# Designing a minibinder against a CCHC-type zinc finger protein

The target comes from a CCHC-type zinc finger protein of Amborella trichopoda.

Target sequence: MSTAKELWEVLEAKYKEDACRKKYLISRYLNFKITEENLVLAQIHDFQIIANELASNGIKFDNLFHVEAIIDKLLPSWKDYKNTLMHKSEDFSLEQLMTHLRIEEETRLRDKKEYKSQMAIRAHAVEGSRKKKPTTEKGMKIEDNKEEKKDSKV

Starting binder: MIKKIEKKKKKIAKLEVIEGLYDALEYYRKRYKKLKKGSDGPYNYFFMRKMIKGIQRQIKKFSEEIFQ

The two are predicted to dock like this:
């Protein structure tokens, strides 16, 4: 009697622990958030680790759902690109999506670096323009002239 | 007897996992209800509906695995 009770408790604890782990992994998957503090692709790779842990536990979301979950989680600052991906999400394999995201992030990093370089060049030009005194500083309101970060809209 | 108890506990554990998927479904349904057509872009309604349908497919798949 006590041995049968002990076996029942062991089995209950085993299956309860397993269910808790799976529910935790589902929660981690759904609540995973990409932030501005780190590279987007690196964070998506962390998300992939969670998805792989789910799959090894027998919970595999279909590939389309996973592709769409990644798109859904993209940064608000990527809004226009995200909307483009949402329109054609069914056209992507996971591998194709990751390639597109890598290229987009590399482009954004390059543009950010180029913008900072142009702002430094224009700071020198403004100093020289003060000496020459053409019309000058109104021309600095060109779009690539925005100081802090450039694509600052929404 | 032991096998019967184990099968029952395993089934209950799987139903707890299904409950987690229903929580996920509710999450996307709440987001869908808060969207106003056109306010967040033309595809947000369709995209949230696809996410909801995707979770419903996963629930169906896991439910079928329970009853095999």
């Amino acid at each position: 009697m006590s041995t049968a009770k002990e076996l029942w408790e062991v089995l209950e604890a085993k299956y309860k622990e397993d269910a808790c782990r799976k529910k935790y992994l589902i929660s981690r998957y759904l609540n995973f958030k990409i932030t501005e503090e780190n590279l987007v692709l690196a964070q998506i790779h962390d998300f992939q680790i969670i998805a792989n842990e789910l799959a090894s536990n027998g919970i595999k979301f279909d590939n389309l759902f996973h592709v769409e979950a990644i798109i859904d989680k993209l940064l608000p600052s990527w809004k226009d690109y995200k909307n483009t991906l949402m329109h054609k999400s069914e056209d992507f394999s996971l591998e194709q999506l990751m390639t597109h995201l890598r290229i987009e992030e590399e482009t954004r990093l390059r543009d950010k670096k180029e913008y900072k370089s142009q702002m430094a060049i224009r700071a020198h030009a403004v100093e020289g323009s003060r000496k020459k005194k053409p019309t000058t500083e109104k021309g600095m309101k060109i779009e690539d002239n925005k100081e802090e970060k450039k694509d600052s809209k929404v | 007897m032991i096998k019967k108890i184990e099968k029952k506990k395993k089934k209950i554990a799987k139903l707890e996992v299904i409950e987690g998927l229903y929580d996920a479904l509710e999450y996307y349904r709440k987001r869908y209800k808060k969207l106003k057509k056109g306010s967040d872009g033309p595809y947000n309604y369709f995209f949230m509906r696809k996410m909801i349908k995707g979770i419903q497919r996963q629930i169906k798949k896991f439910s079928e695995e329970i009853f095999q």

Every structure and every gain, loss or tie described here is computed rather than measured.

## Helix 2 near the target loop

Step 1. Would replacing R with Y at binder position 57 be worthwhile?

Prediction: No, binding declines. Binder R57 forms a salt bridge with target D62, which a neutral ring cannot reproduce. That may explain the loss, but the variant cannot be placed reliably on the target.

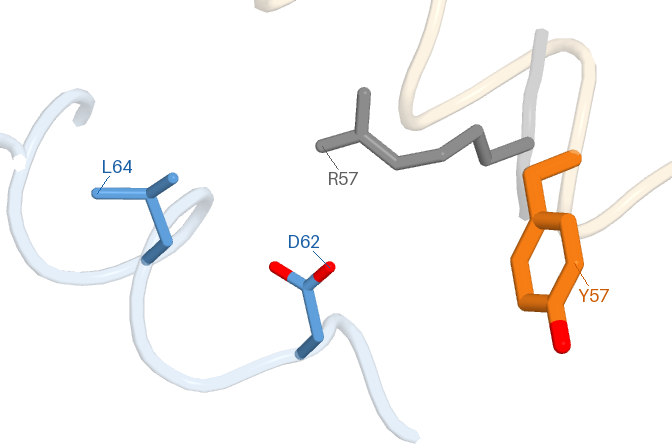
R to Y at position 57, with the old side chain gray, the new one orange, and target D62 and L64 blue. Here and below, any dashes link polar atoms that lie close in one sampled model; the text counts only contacts that most of the models share.

Step 2. Weaker or stronger: the binder with E to S at position 65?

Prediction: Neither. Both side chains lack a lasting contact with the target. Binder N44 picks up target M86 without evident benefit, and the starting sequence remains the working design.

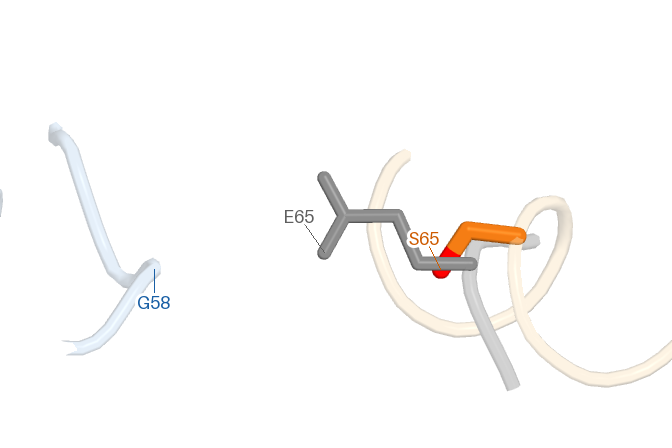
E to S at position 65, with target G58.

## The target's W8–Y15 patch and its loop

Step 3. Does K to A at position 9 improve binding?

Prediction: Yes, greatly. Binder K9 lies against target E12 and Y15, forming a salt bridge with E12, whereas A9 rests on target W8 and L11. A small nonpolar group seems to fit this hydrophobic patch well enough to outweigh the lost charge pair. The replacement is kept.

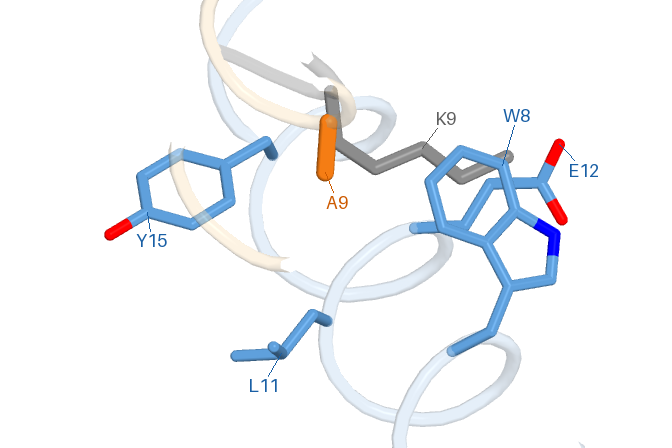
K to A at position 9, with target W8, L11, E12 and Y15.

Step 4. Does Q to V at position 58 gain or lose affinity relative to the working design?

Prediction: It gains affinity. Both residues touch target F61, but valine probably suits that ring better than a polar amide does. V58 joins A9 in the working design.

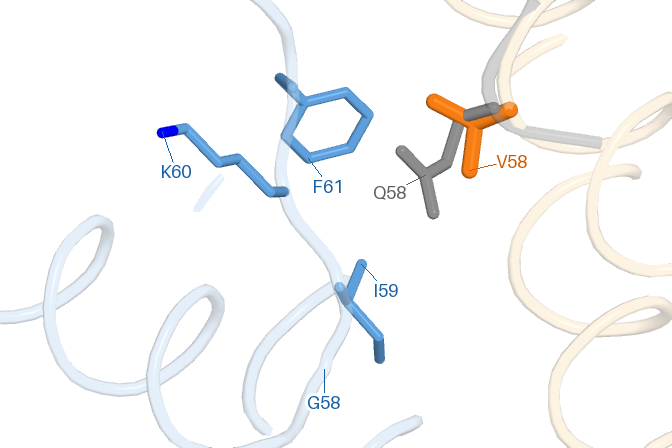
Q to V at position 58, with target G58 through F61.

Step 5. Are K to R at position 8, A to S at 9 and K to Y at 10 worth adopting together?

Prediction: No, binding weakens. R8 lets go of target W8, and S9 trades target W8 and L11 for Y15, which binder position 10 still touches. Binder I5, E6 and I12 also lose contacts nearby. Helix 1 appears to loosen, though no single replacement can be blamed.

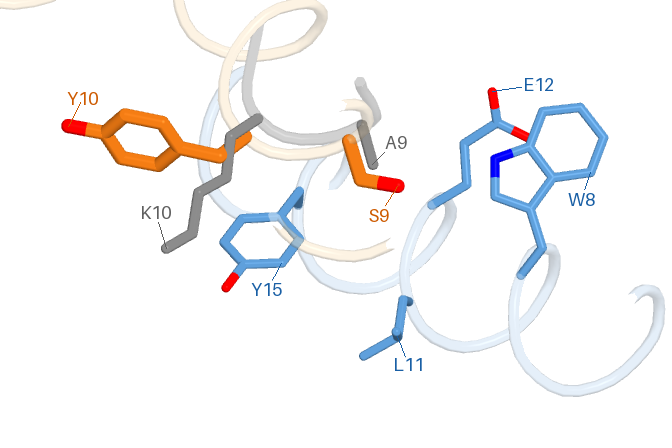
A to S at position 9 and K to Y at 10, with target W8, L11, E12 and Y15.

Step 6. Is binding weaker or stronger with A to M at position 13?

Prediction: Neither. Methionine keeps alanine's contact with target Y15 and also reaches target A19, but the extra reach brings no clear benefit. A13 stays.

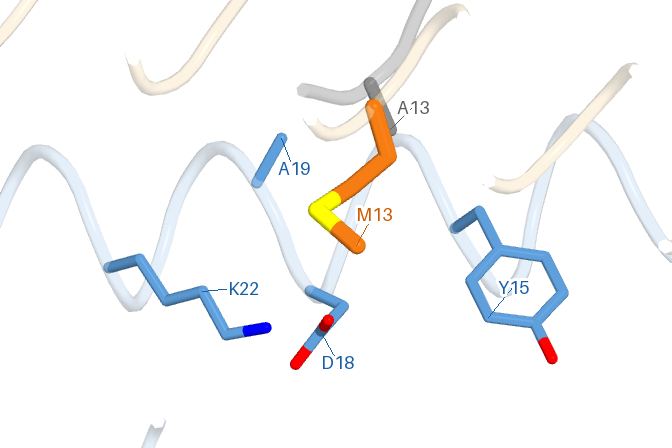
A to M at position 13, with target Y15 and A19.

## Contacts along both binder helices

Step 7. Does combining I to M at position 5, A to G at 13 and F to M at 47 help binding?

Prediction: No, it stays about the same. M5 keeps target L7 and W8 while exchanging L11 for A4, and G13 only grazes target Y15 and A19. M47 retains target E68, I71, D72 and M86 but loses S89. New salt bridges, from binder E6 to target K14 and binder K50 to target E68, may offset the losses. The set is not kept.

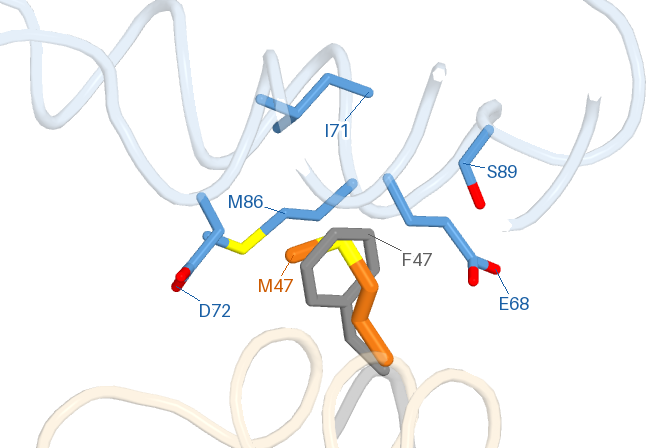
F to M at position 47, with target E68, I71, D72, M86 and S89.

Step 8. Is affinity gained or lost with I to F at position 5, K to Y at 50 and I to N at 55?

Prediction: Much is lost, and no dependable bound arrangement emerges. In the working design, I5 contacts target L7, W8 and L11, K50 pairs with target E90, and I55 rests on target F61 and F65. Added bulk, lost charge and a polar amide facing aromatic rings could each contribute.

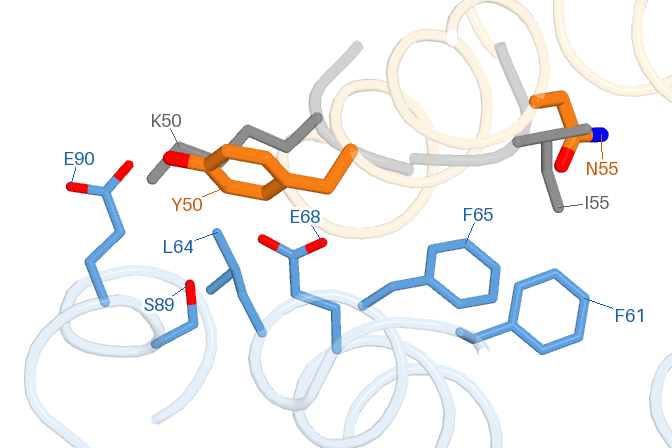
K to Y at position 50 and I to N at 55, overlaid on the earlier design's pose, with target F61, F65, E68 and E90.

Step 9. Would K to G at position 10, E to H at 16 and E to D at 19 be worth keeping?

Prediction: No, binding declines sharply. G10 only brushes target Y15, where K10 rests, and binder E6 loses its hydrogen bond to that tyrosine. H16 gives up the salt bridge to target K16, while D19 preserves the one to target K23. Glycine may also destabilize the helix, but these effects cannot be separated.

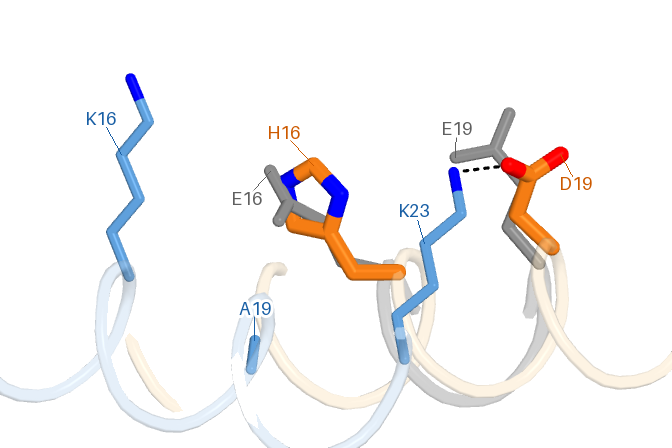
E to H at position 16 and E to D at 19, with target K16, A19 and K23.

Step 10. Weaker or stronger: the binder with only K to R at position 8?

Prediction: Neither. Both long, positive side chains lie against target W8, and K8 stays. This suggests that the loss in step 5 involves S9 or Y10.

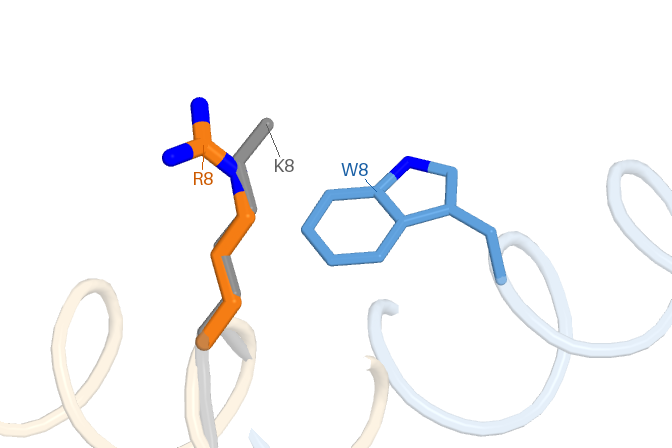
K to R at position 8, with target W8.

Step 11. Does binding improve with I to T at position 5, L to K at 21 and F to H at 47?

Prediction: No, it is far worse, and the variant's placement is uncertain. The original residues all meet nonpolar target side chains: I5 at L7, W8 and L11, L21 at I26, and F47 at I71 and M86. Making them all more polar probably undermines that packing.

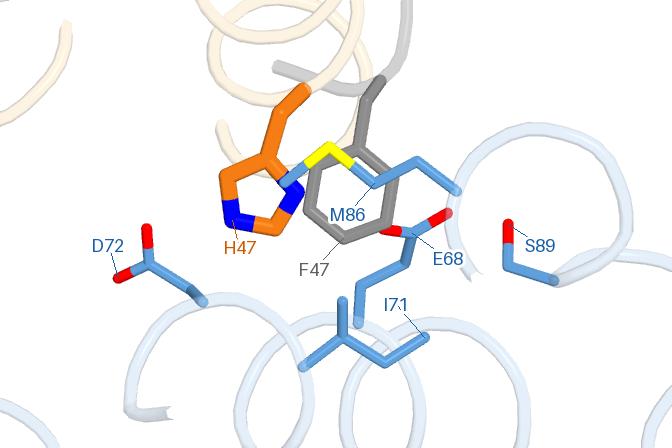
F to H at position 47, with target E68, I71, D72 and M86.

## Around target M86–E90

Step 12. Does Y to I at position 43 gain or lose affinity?

Prediction: It loses affinity. Binder Y43 lies against target H87, whereas I43 touches target M86, and binder F47 loses target S89. A flat ring may suit the histidine better than a shorter, branched chain.

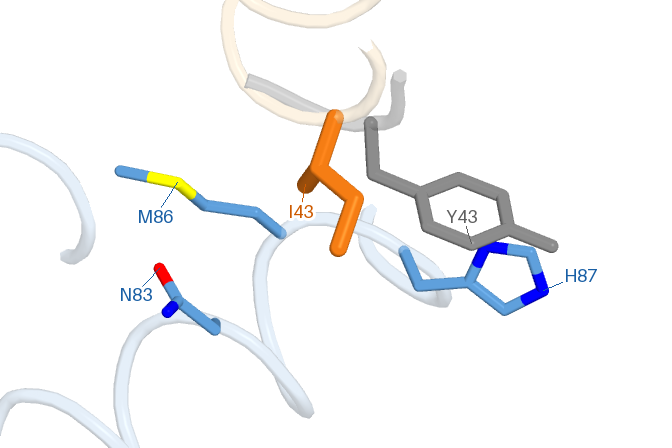
Y to I at position 43, with target N83, M86 and H87.

Step 13. Would G to V at position 20, N to T at 44 and K to R at 50 be worth adopting?

Prediction: Yes, binding improves. V20 packs against target K23 and I26, which glycine scarcely reaches, while T44 has less contact with target M86 than N44 does. R50 shifts the salt bridge from target E90 to E68, still touches E90, and hydrogen-bonds to target S89. Binder E16 replaces E19 as the partner of target K23. Fuller packing and new polar contacts may both help, though neither is isolated. All three replacements are kept.

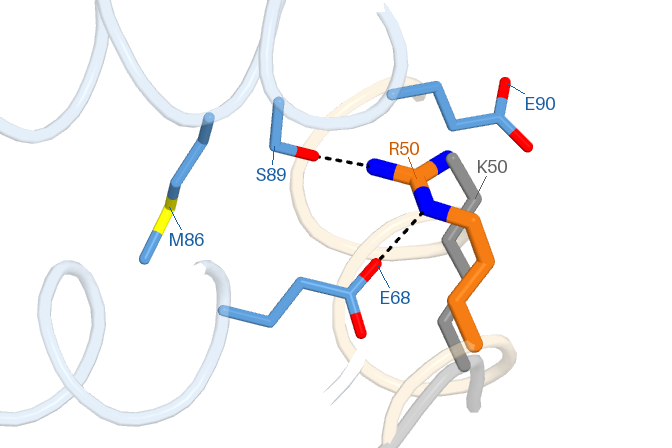
K to R at position 50, with target E68, M86, S89 and E90.

Step 14. Is the binder weaker or stronger with R to H at position 50?

Prediction: Neither. H50 exchanges arginine's links to target E68 and S89 for a hydrogen bond to target E90, so the salt bridge seems dispensable. R50 stays.

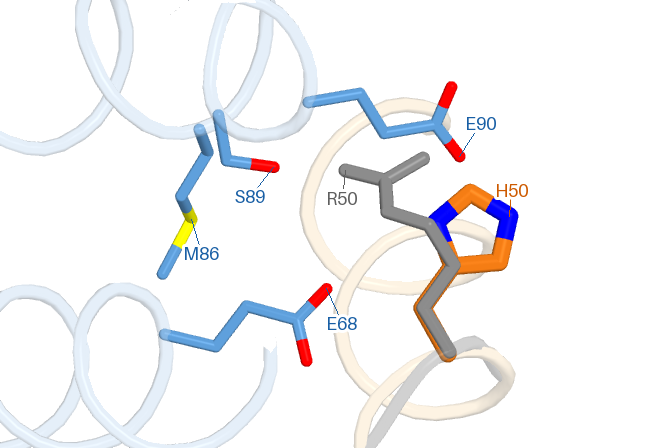
R to H at position 50, with target E68, S89 and E90.

## The target's aromatic side chains and their neighbors

Step 15. Do Y to W at position 43, G to D at 54 and F to W at 62 strengthen binding?

Prediction: No, it falls steeply. W43 loses tyrosine's contact with target H87. Where G54 just skims target F65, D54 presses against it and target D62, plausibly bringing like charges together. W62 keeps target K22 and I59 and adds a hydrogen bond to the backbone of target G58, but binder Y28 and I55 lose aromatic contacts. Each replacement's share is unknown.

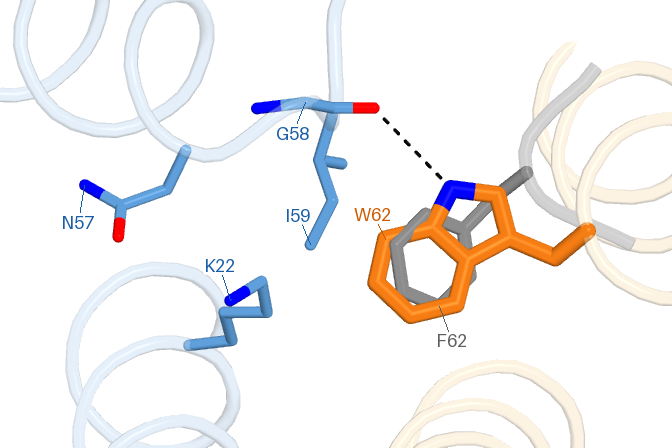
F to W at position 62, with target K22, G58 and I59.

Step 16. Does A to G at position 13, on its own, gain or lose affinity?

Prediction: It loses a great deal. Without alanine's methyl group, contact with target Y15 becomes faint, and binder Y28 and I55 lose target F65 and F61, respectively. Poorer packing or a floppier helix may be responsible. Step 7 tolerates G13 in a different sequence, so its cost appears to depend on context.

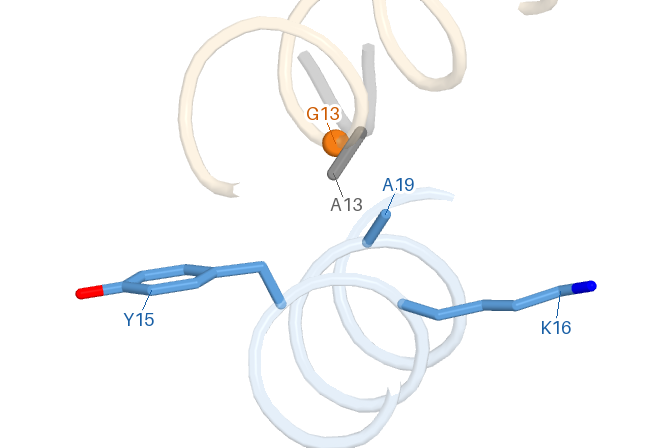
A to G at position 13, with target Y15, K16 and A19.

## The whole interface

The best design comes from step 13. It carries A9, V20, T44, R50 and V58, and is predicted to bind far better than the start, with a confidently modelled interface.

Final binder: MIKKIEKKAKKIAKLEVIEVLYDALEYYRKRYKKLKKGSDGPYTYFFMRRMIKGIQRVIKKFSEEIFQ

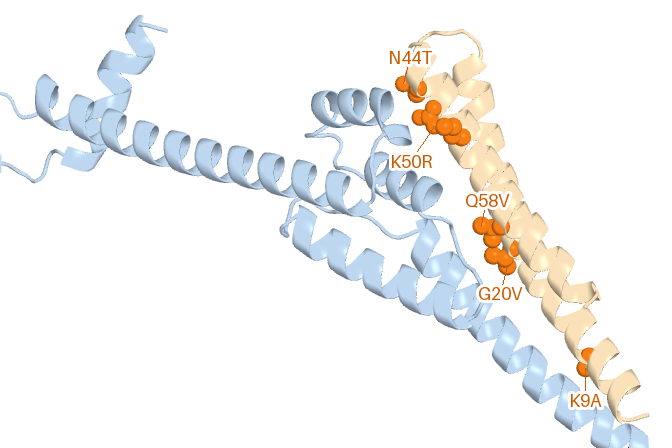
The final complex, with the target pale blue, the binder pale orange and side chains that differ from the start as orange spheres.

On binder helix 1, the predictions favor nonpolar side chains of suitable size: I5 and a small A9 against target W8 and L11, alanine or methionine at 13 against target Y15, and V20 and L21 against target I26.

On helix 2, they favor Y43 against target H87, a sizeable hydrophobic residue at 47 near target I71 and M86, and I55 and V58 against target F61. Binder R57 pairs with target D62, while position 50 accepts arginine or histidine near target E90. Support for positions 5, 20, 21, 47 and 55 comes only from contacts and combined replacements.

The predictions argue against lysine at binder position 9, an isolated glycine replacement at 13, isoleucine at 43, tyrosine at 57, and making several hydrophobic contacts polar at once.